The surface we are looking at is mostly helical, with a pair of phenylalanines set among charged and polar side chains. It belongs to 7,8-dihydroneopterin aldolase from Ectothiorhodospiraceae, and the binder covering it is a nanobody.

Here is the target: MDTVFLREIRLETTIGVTAWERQVRQTLLLDLDLGTDTRPAAESDDIQAAVDYAAVARFVQALAAEGECQLLETLAEHIADELRTQFGLPWVRLRLSKSGILPQCRTVGICIERGEQP

And here is the starting design: EVQLVESGGGLVQPGGSLRLSCAASGYTVSTALNGWYRQAPGKGREFVAAIIWNGNTRYADSVKGRFTISRDNSKNTVYLQMNSLRAEDTAVYYCAAFVLDEEARRYWGQGTQVTVSS

The predicted pose of the binder on its target:
């Protein structure tokens, strides 16, 4: 099972339901695992055959910057759907994290997996 | 400055066809993610089709087999051929672009109305 991964992509977005949260941009951290067959790129040594992870990172940052979701769950679903449709990725797993919103814990987040692993 | 201008919308009977055009300026369509989205009254904007920089295409399940996205690099234009139109396809259709060598943002056209009614 081949994956390309990105860790701790910084997303700037408006998230949450309170009037205060709607007025500010917050930084979220995104971890991605992207299912892909890496053998064609390895066999050809051709960057065009490989997953362009720089484009992926910039794309998810664009999605977050556009977003005005209230819930982490909603934003996570949107990112997963767009990656699978726009980049043709058959499988994605992601973790979306927000820090400092509960006195009881340092970090809260959601982890979702969508699609069929190649 | 990136600009996207949609045209080709209109009123059509069920089972009919329309071809939407998106004239792009300020970037080269062959180096970007280009897509079509639609928004029906009272609903959110939904993905319809995409063509990525390597020419691969993706479609929402609801339009597969009926809609075809394409591009003409010499005219810097993206197209959506819509066949076998149904009442459910009634929406404002938006052209969108994610330009790989720009800021982390998507660009949107102003939209063109498609109405399918007998």
């Amino acid at each position: 099972m081949d994956t390309v991964f990105l860790r701790e992509i910084r997303l700037e977005t408006t998230i949450g339901v309170t009037a205060w949260e709607r007025q500010v941009r917050q930084t979220l951290l995104l971890d991605l695992d992207l299912g892909t067959d890496t053998r064609p790129a390895a066999e050809s040594d051709d960057i065009q055959a490989a997953v362009d992870y720089a484009a992926v990172a910039r794309f998810v940052q664009a999605l977050a910057a556009e977003g005005e979701c209230q819930l982490l769950e909603t934003l996570a679903e949107h990112i997963a759907d767009e990656l699978r449709t726009q980049f043709g990725l058959p499988w994605v797993r992601l973790r979306l994290s927000k820090s400092g919103i509960l006195p009881q814990c340092r970090t809260v987040g959601i982890c979702i997996e969508r699609g069929e692993q190649p | 400055e990136v600009q996207l201008v949609e045209s080709g919308g209109g009123l059509v009977q069920p089972g009919g066809s329309l071809r939407l055009s998106c004239a792009a300026s300020g970037y080269t369509v062959s180096t970007a993610l280009n897509g079509w989205y639609r928004q029906a009254p009272g609903k959110g904007r939904e993905f319809v089709a995409a063509i990525i920089w390597n020419g691969n295409t993706r479609y929402a399940d609801s339009v597969k087999g009926r809609f075809t996205i394409s591009r003409d690099n010499s005219k810097n234009t993206v197209y959506l051929q819509m066949n076998s139109l149904r009442a459910e396809d009634t929406a404002v259709y938006y052209c969108a672009a994610f330009v790989l060598d720009e800021e982390a943002r998507r660009y949107w056209g102003q939209g063109t109305q498609v109405t399918v009614s007998s």

Every structure, and every gain or loss in binding, is a computational estimate rather than a measurement. Numbering runs sequentially along each chain, with no antibody scheme. Each round changes binder residues in the incumbent, our best design so far.

At the outset, the binder's Leu33 rests on target Phe59 and Phe87, and its Phe98 on target Arg58, Phe59 and Ala62. Its CDR3 backbone hydrogen-bonds to target Arg58, while its Arg106 forms salt bridges with target Glu66 and Glu82.

We begin with valine in place of Leu33, leucine in place of Ile52 and glutamate in place of Leu100. This binder should bind far less avidly than the incumbent, and it has no reliable pose. Valine may fall short of the target phenylalanines, though we cannot separate the changes.

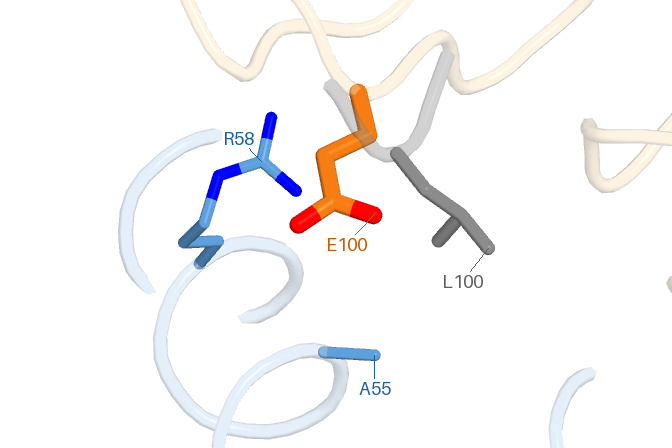
Glutamate in place of Leu100, overlaid on the earlier pose near target Ala55 and Arg58, with the old side chain gray, the new orange and the target blue. Only one of the repeated predictions is pictured each time, with dashes for its possible hydrogen bonds; the text goes by what most predictions agree on, which may be fewer bonds.

Next, histidine in place of binder Arg58, tyrosine in place of Phe98 and glutamate in place of Arg106 seem, in the model, to strongly disfavor complex formation. The new contacts are uncertain, but Glu106 would plausibly repel the target glutamates that arginine attracts.

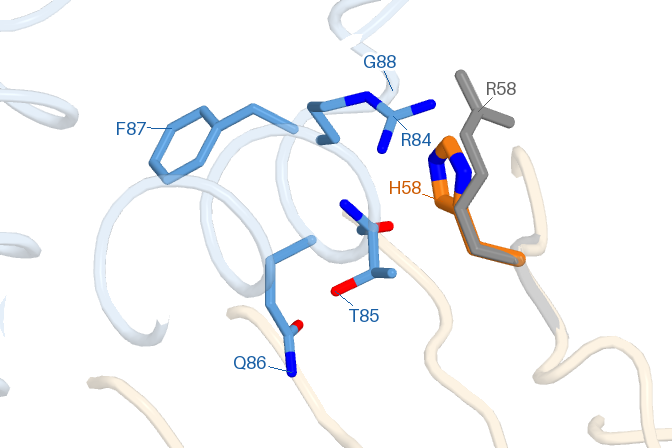
Histidine in place of binder Arg58, overlaid near target Thr85 and Gly88.

Now note arginine in place of Trp53, methionine in place of Phe98 and phenylalanine in place of Arg106: predicted affinity weakens sharply. No clear pose emerges, but phenylalanine cannot keep the salt bridges, and arginine may suit target Ala55 and Phe87 less than tryptophan does.

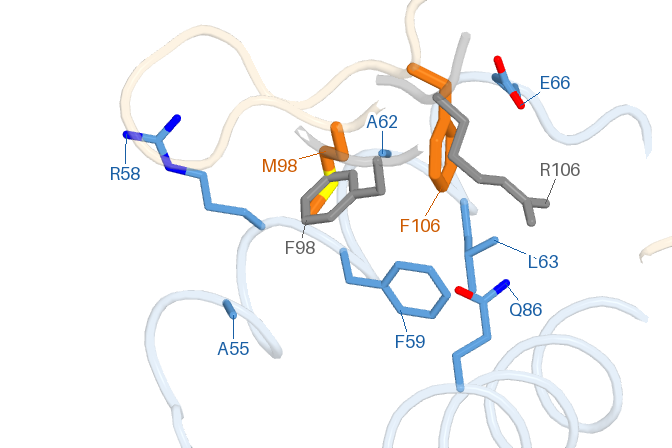
Phenylalanine in place of Arg106 and methionine in place of Phe98, near target Phe59 and Glu66.

In round four, glycine in place of Leu33, glutamine in place of Val99, tryptophan in place of Ala104 and tyrosine in place of Arg106 are expected to hinder binding greatly. The complex is unresolved, perhaps because glycine offers the target phenylalanines no side chain and tyrosine offers the glutamates no charge.

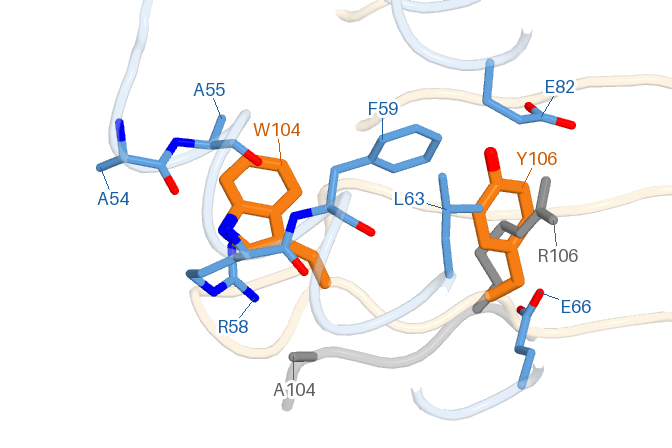
Tyrosine in place of Arg106 and tryptophan in place of Ala104, overlaid near target Arg58 and Glu66.

The binder with valine in place of Ala50, glycine in place of Asp101 and glutamine in place of both Glu102 and Arg106 is predicted to bind far less avidly. We have no dependable pose, but glutamine's polarity is probably a poor substitute for arginine's charge.

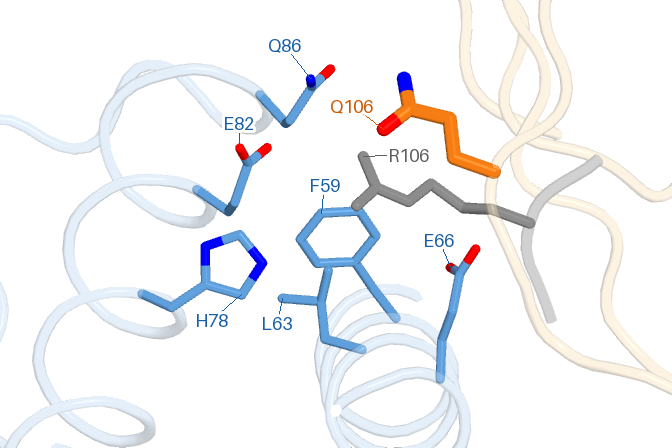
Glutamine in place of Arg106, near target Glu66 and Glu82.

Relative to the incumbent, tyrosine in place of both Phe98 and Arg106, with alanine in place of Leu100, is computed to strongly disfavor complex formation. Placement is again uncertain. Losing Arg106 is the common thread since round two, although it never changes alone.

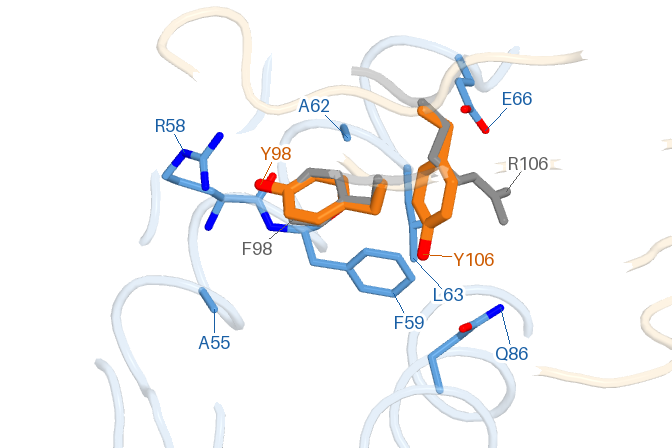
Tyrosine in place of Arg106 and Phe98, overlaid near target Phe59 and Glu66.

Consider methionine in place of Ala32, threonine in place of Phe98 and proline in place of Ala104: predicted affinity improves greatly, and this becomes the incumbent. Where alanine only grazes target Arg58, Gln61 and Ala62, proline nestles against them, and it may also stiffen CDR3. Threonine keeps contact with target Phe59, while Met32 has no lasting partner on the target.

Elsewhere, the binder's Leu100 settles onto target Arg58 and Phe59, and its Trp108 hydrogen-bonds to target Glu66. A better seated CDR3 apparently outweighs some lost CDR2 contacts, including that of Trp53 with target Phe87.

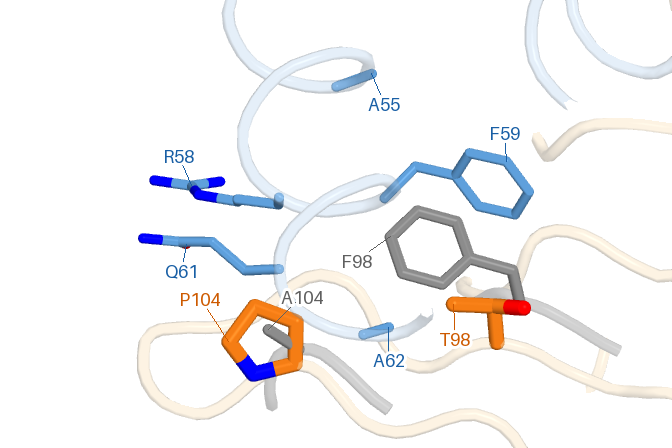
Proline in place of Ala104 and threonine in place of Phe98, near target Arg58, Phe59, Gln61 and Ala62.

For this binder, valine in place of Thr98, phenylalanine in place of Leu100 and asparagine in place of Arg106 are predicted to hinder binding severely. Without a trustworthy pose, we can only suspect the missing salt bridges and a disturbed fit around target Phe59.

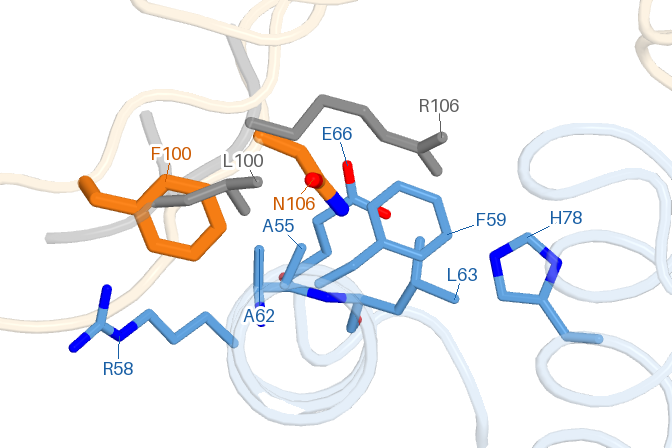
Phenylalanine in place of Leu100 and asparagine in place of Arg106, overlaid near target Phe59 and Glu66.

With valine in place of Trp53, threonine in place of its own Arg58 and arginine in place of Thr98, the binder is expected to bind far less avidly. Its position is unclear, but Arg98 could bring bulk against target Phe59 and like charge near target Arg58.

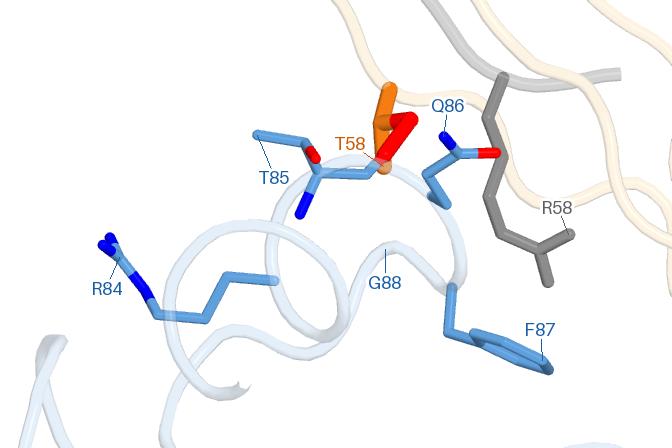
Threonine in place of binder Arg58, near target Phe87 and Gly88.

In round ten, histidine in place of Asn54, aspartate in place of Thr98 and isoleucine in place of both Leu100 and Pro104 seem to strongly disfavor the modelled complex. No firm pose results. Burying a charge against target Phe59 may be costly, as may giving up proline's fit.

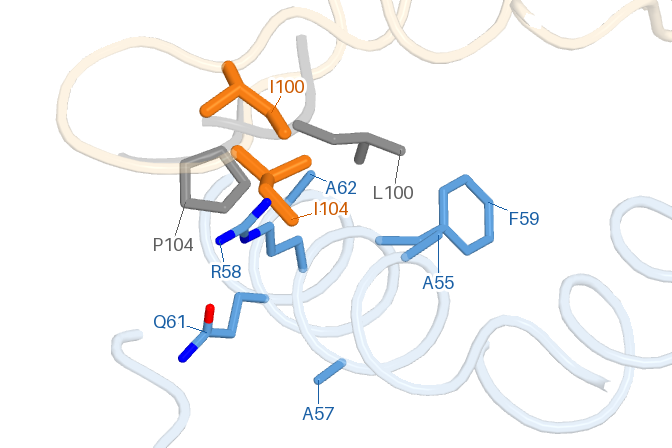
Isoleucine in place of Pro104 and Leu100, overlaid near target Arg58 and Ala62.

Take leucine in place of Ile52, and asparagine in place of both binder Arg58 and Asp101: computed affinity improves, and all three changes carry forward. The binder's Asn58 hydrogen-bonds to the backbone of target Gln86, whereas arginine reaches that of Phe87. Leu52 brushes target Gln86, and the Asn101 backbone bonds to target Arg58. The shorter residue at 58 may let CDR2 sit closer, since the binder's Ala50 and Trp53 gain contacts with target Gln86 and Asp52, respectively.

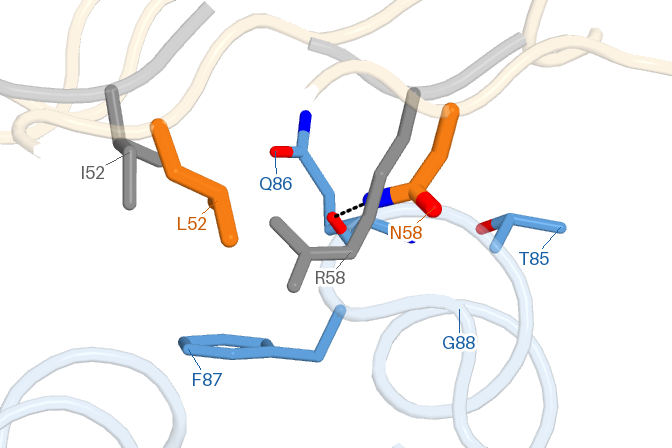
Asparagine in place of binder Arg58 and leucine in place of Ile52, near target Gln86 and Phe87.

Phenylalanine in place of both Ala50 and Leu100, with lysine in place of Arg105, is predicted to hinder binding greatly. Phe50 reaches beyond target Gln86 to Phe59 and Phe87, yet the binder's Leu33 loses target Phe87 and its Tyr37 loses the hydrogen bond to target Glu82. Phe100 keeps target Arg58 but gives up Ala55 and Phe59, while lysine, like arginine, only skims target Ala62. The rings may be pushing the interface out of register.

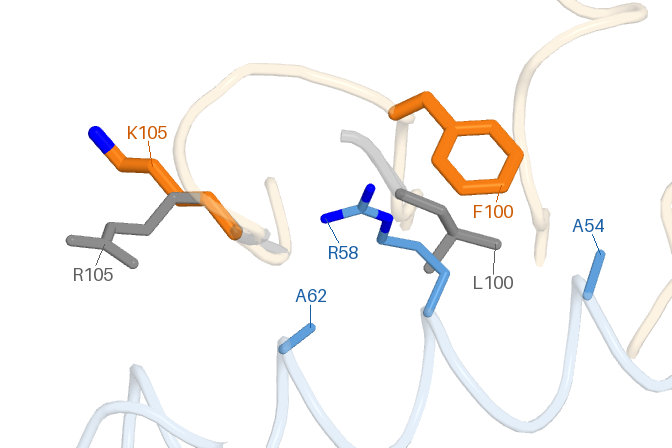
Phenylalanine in place of Leu100 and lysine in place of Arg105, near target Arg58 and Ala62, with the old binder overlaid on the new pose.

The binder with isoleucine in place of both Leu33 and Asn34, proline in place of Trp53 and aspartate in place of Glu102 should, by prediction, bind more avidly, and it becomes the incumbent. Asp102 forms a salt bridge with target Arg58, which glutamate hardly engages. Ile33 keeps both target phenylalanines, while Ile34 and Pro53 make no sustained target contact, so tryptophan's packing looks dispensable here. The salt bridge is an attractive explanation, but nothing isolates it.

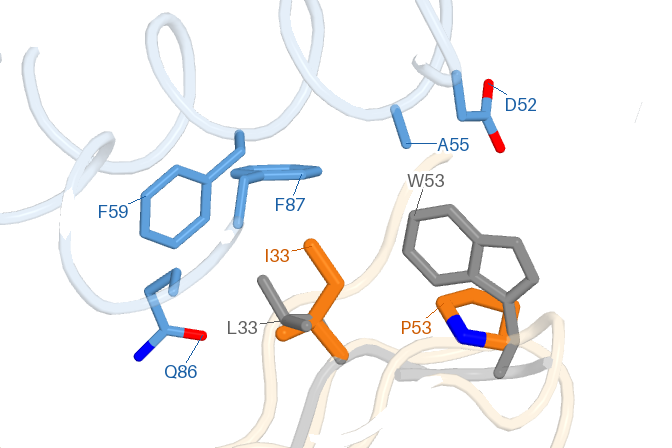
Isoleucine in place of Leu33 and proline in place of Trp53, near target Ala55, Phe59 and Phe87.

Against that incumbent, phenylalanine in place of Ile33, histidine in place of Pro104 and glutamine in place of Arg106 are computed to strongly disfavor complex formation. The geometry is unsettled; larger rings may crowd the target's helices just as the bridges to its glutamates disappear.

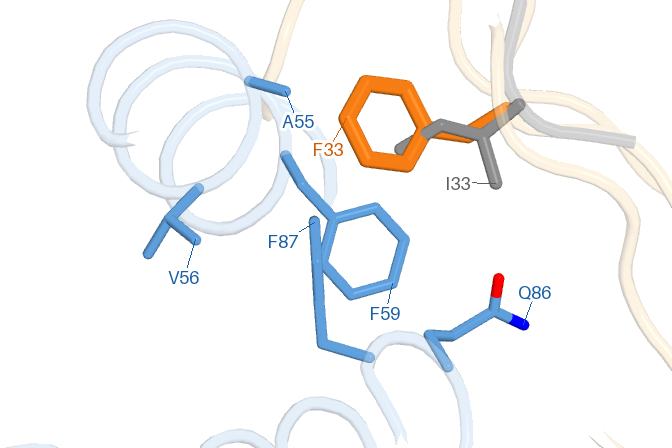
Phenylalanine in place of Ile33, overlaid near target Phe59 and Phe87.

Now note serine in place of Ile33, glutamate in place of Asn58, phenylalanine in place of Thr98 and tryptophan in place of Leu100: predicted affinity drops steeply. With no credible pose, we can only infer that serine covers the target phenylalanines poorly, or that the aromatics overfill the space beside CDR3.

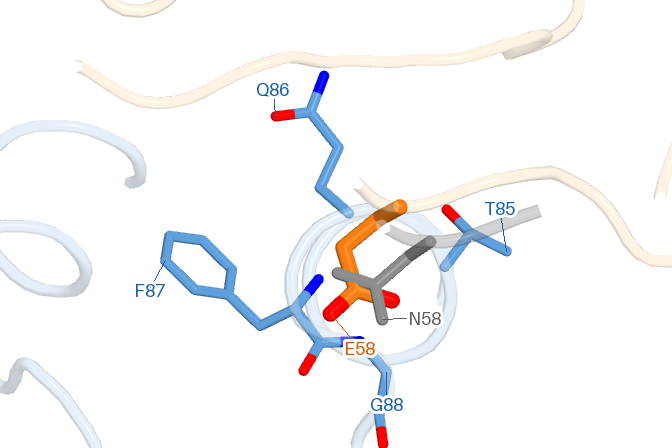
Glutamate in place of Asn58, near target Gln86 and Gly88.

Leucine in place of both Ile33 and Gly35, with alanine in place of Pro104, is expected to hinder binding badly, and leaves no definite pose. Leu33 and Ala104 both occur in earlier incumbents, so new bulk at 35 is a suspect alongside the lost proline. Gly35 has no regular target partner, and contacts cannot settle the matter.

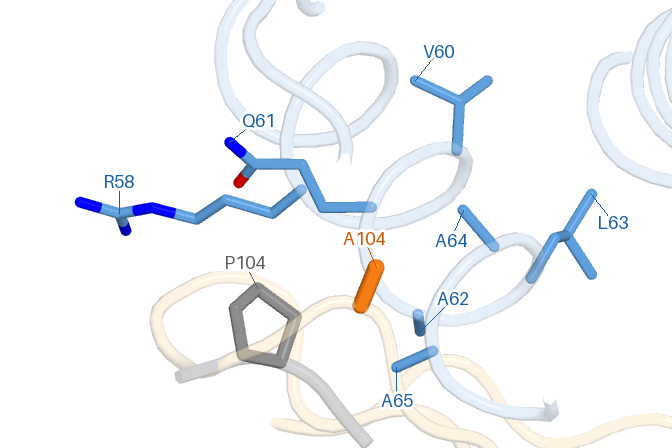
Alanine in place of Pro104, overlaid near target Arg58, Gln61 and Ala62.

With glycine in place of both Ala50 and Asp102, and glutamate in place of Thr98, the binder is predicted to bind far less avidly. We cannot place it reliably, but the glycines remove side chains that meet target Gln86 and Arg58, and glutamate may force a charge against target Phe59.

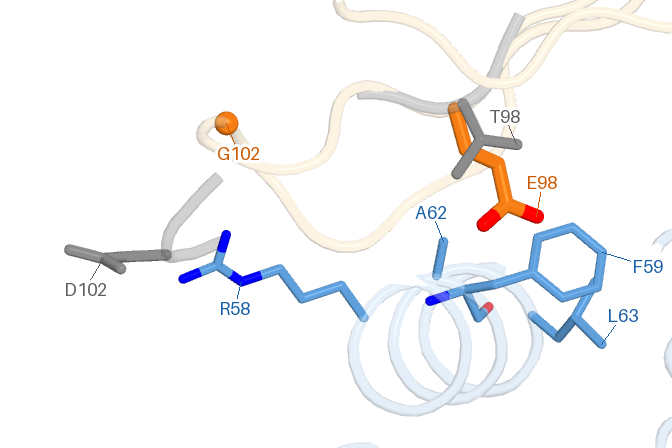
Glutamate in place of Thr98 and glycine in place of Asp102, near target Arg58 and Phe59.

Our best design therefore combines rounds seven, eleven and thirteen, and is predicted to bind far better than the start, with a confidently modelled interface. Here it is: EVQLVESGGGLVQPGGSLRLSCAASGYTVSTMIIGWYRQAPGKGREFVAAILPNGNTNYADSVKGRFTISRDNSKNTVYLQMNSLRAEDTAVYYCAATVLNDEPRRYWGQGTQVTVSS

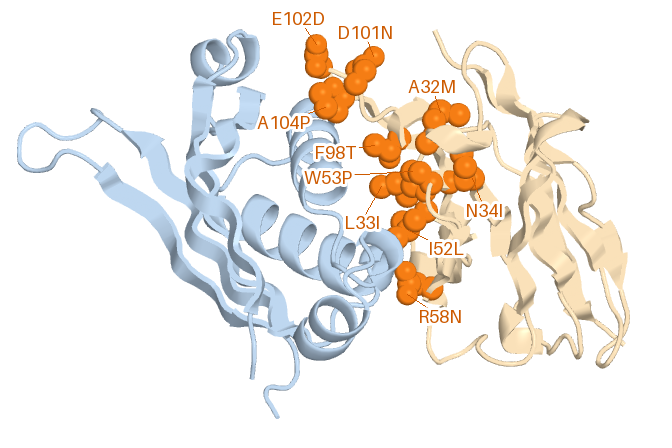
The final complex, with the target pale blue, the binder pale orange and side chains that differ from the start as orange spheres.

So what does this target want? The predictions favor an aliphatic residue at binder position 33 over target Phe59 and Phe87, and compact CDR3 packing from Thr98, Leu100 and Pro104. They favor complementary charges around that center: Arg106 for target Glu66 and Glu82, and Asp102 for target Arg58. Around target Gln86, they favor a small Ala50 and a hydrogen-bonding Asn58, supported by the framework's Tyr37 and Phe47.

Because the changes always come in groups, each preference is an inference. Still, the predictions argue against replacing Arg106 or Pro104, shrinking position 33, putting a charge at 98, or forcing aromatic rings into 50 or 100.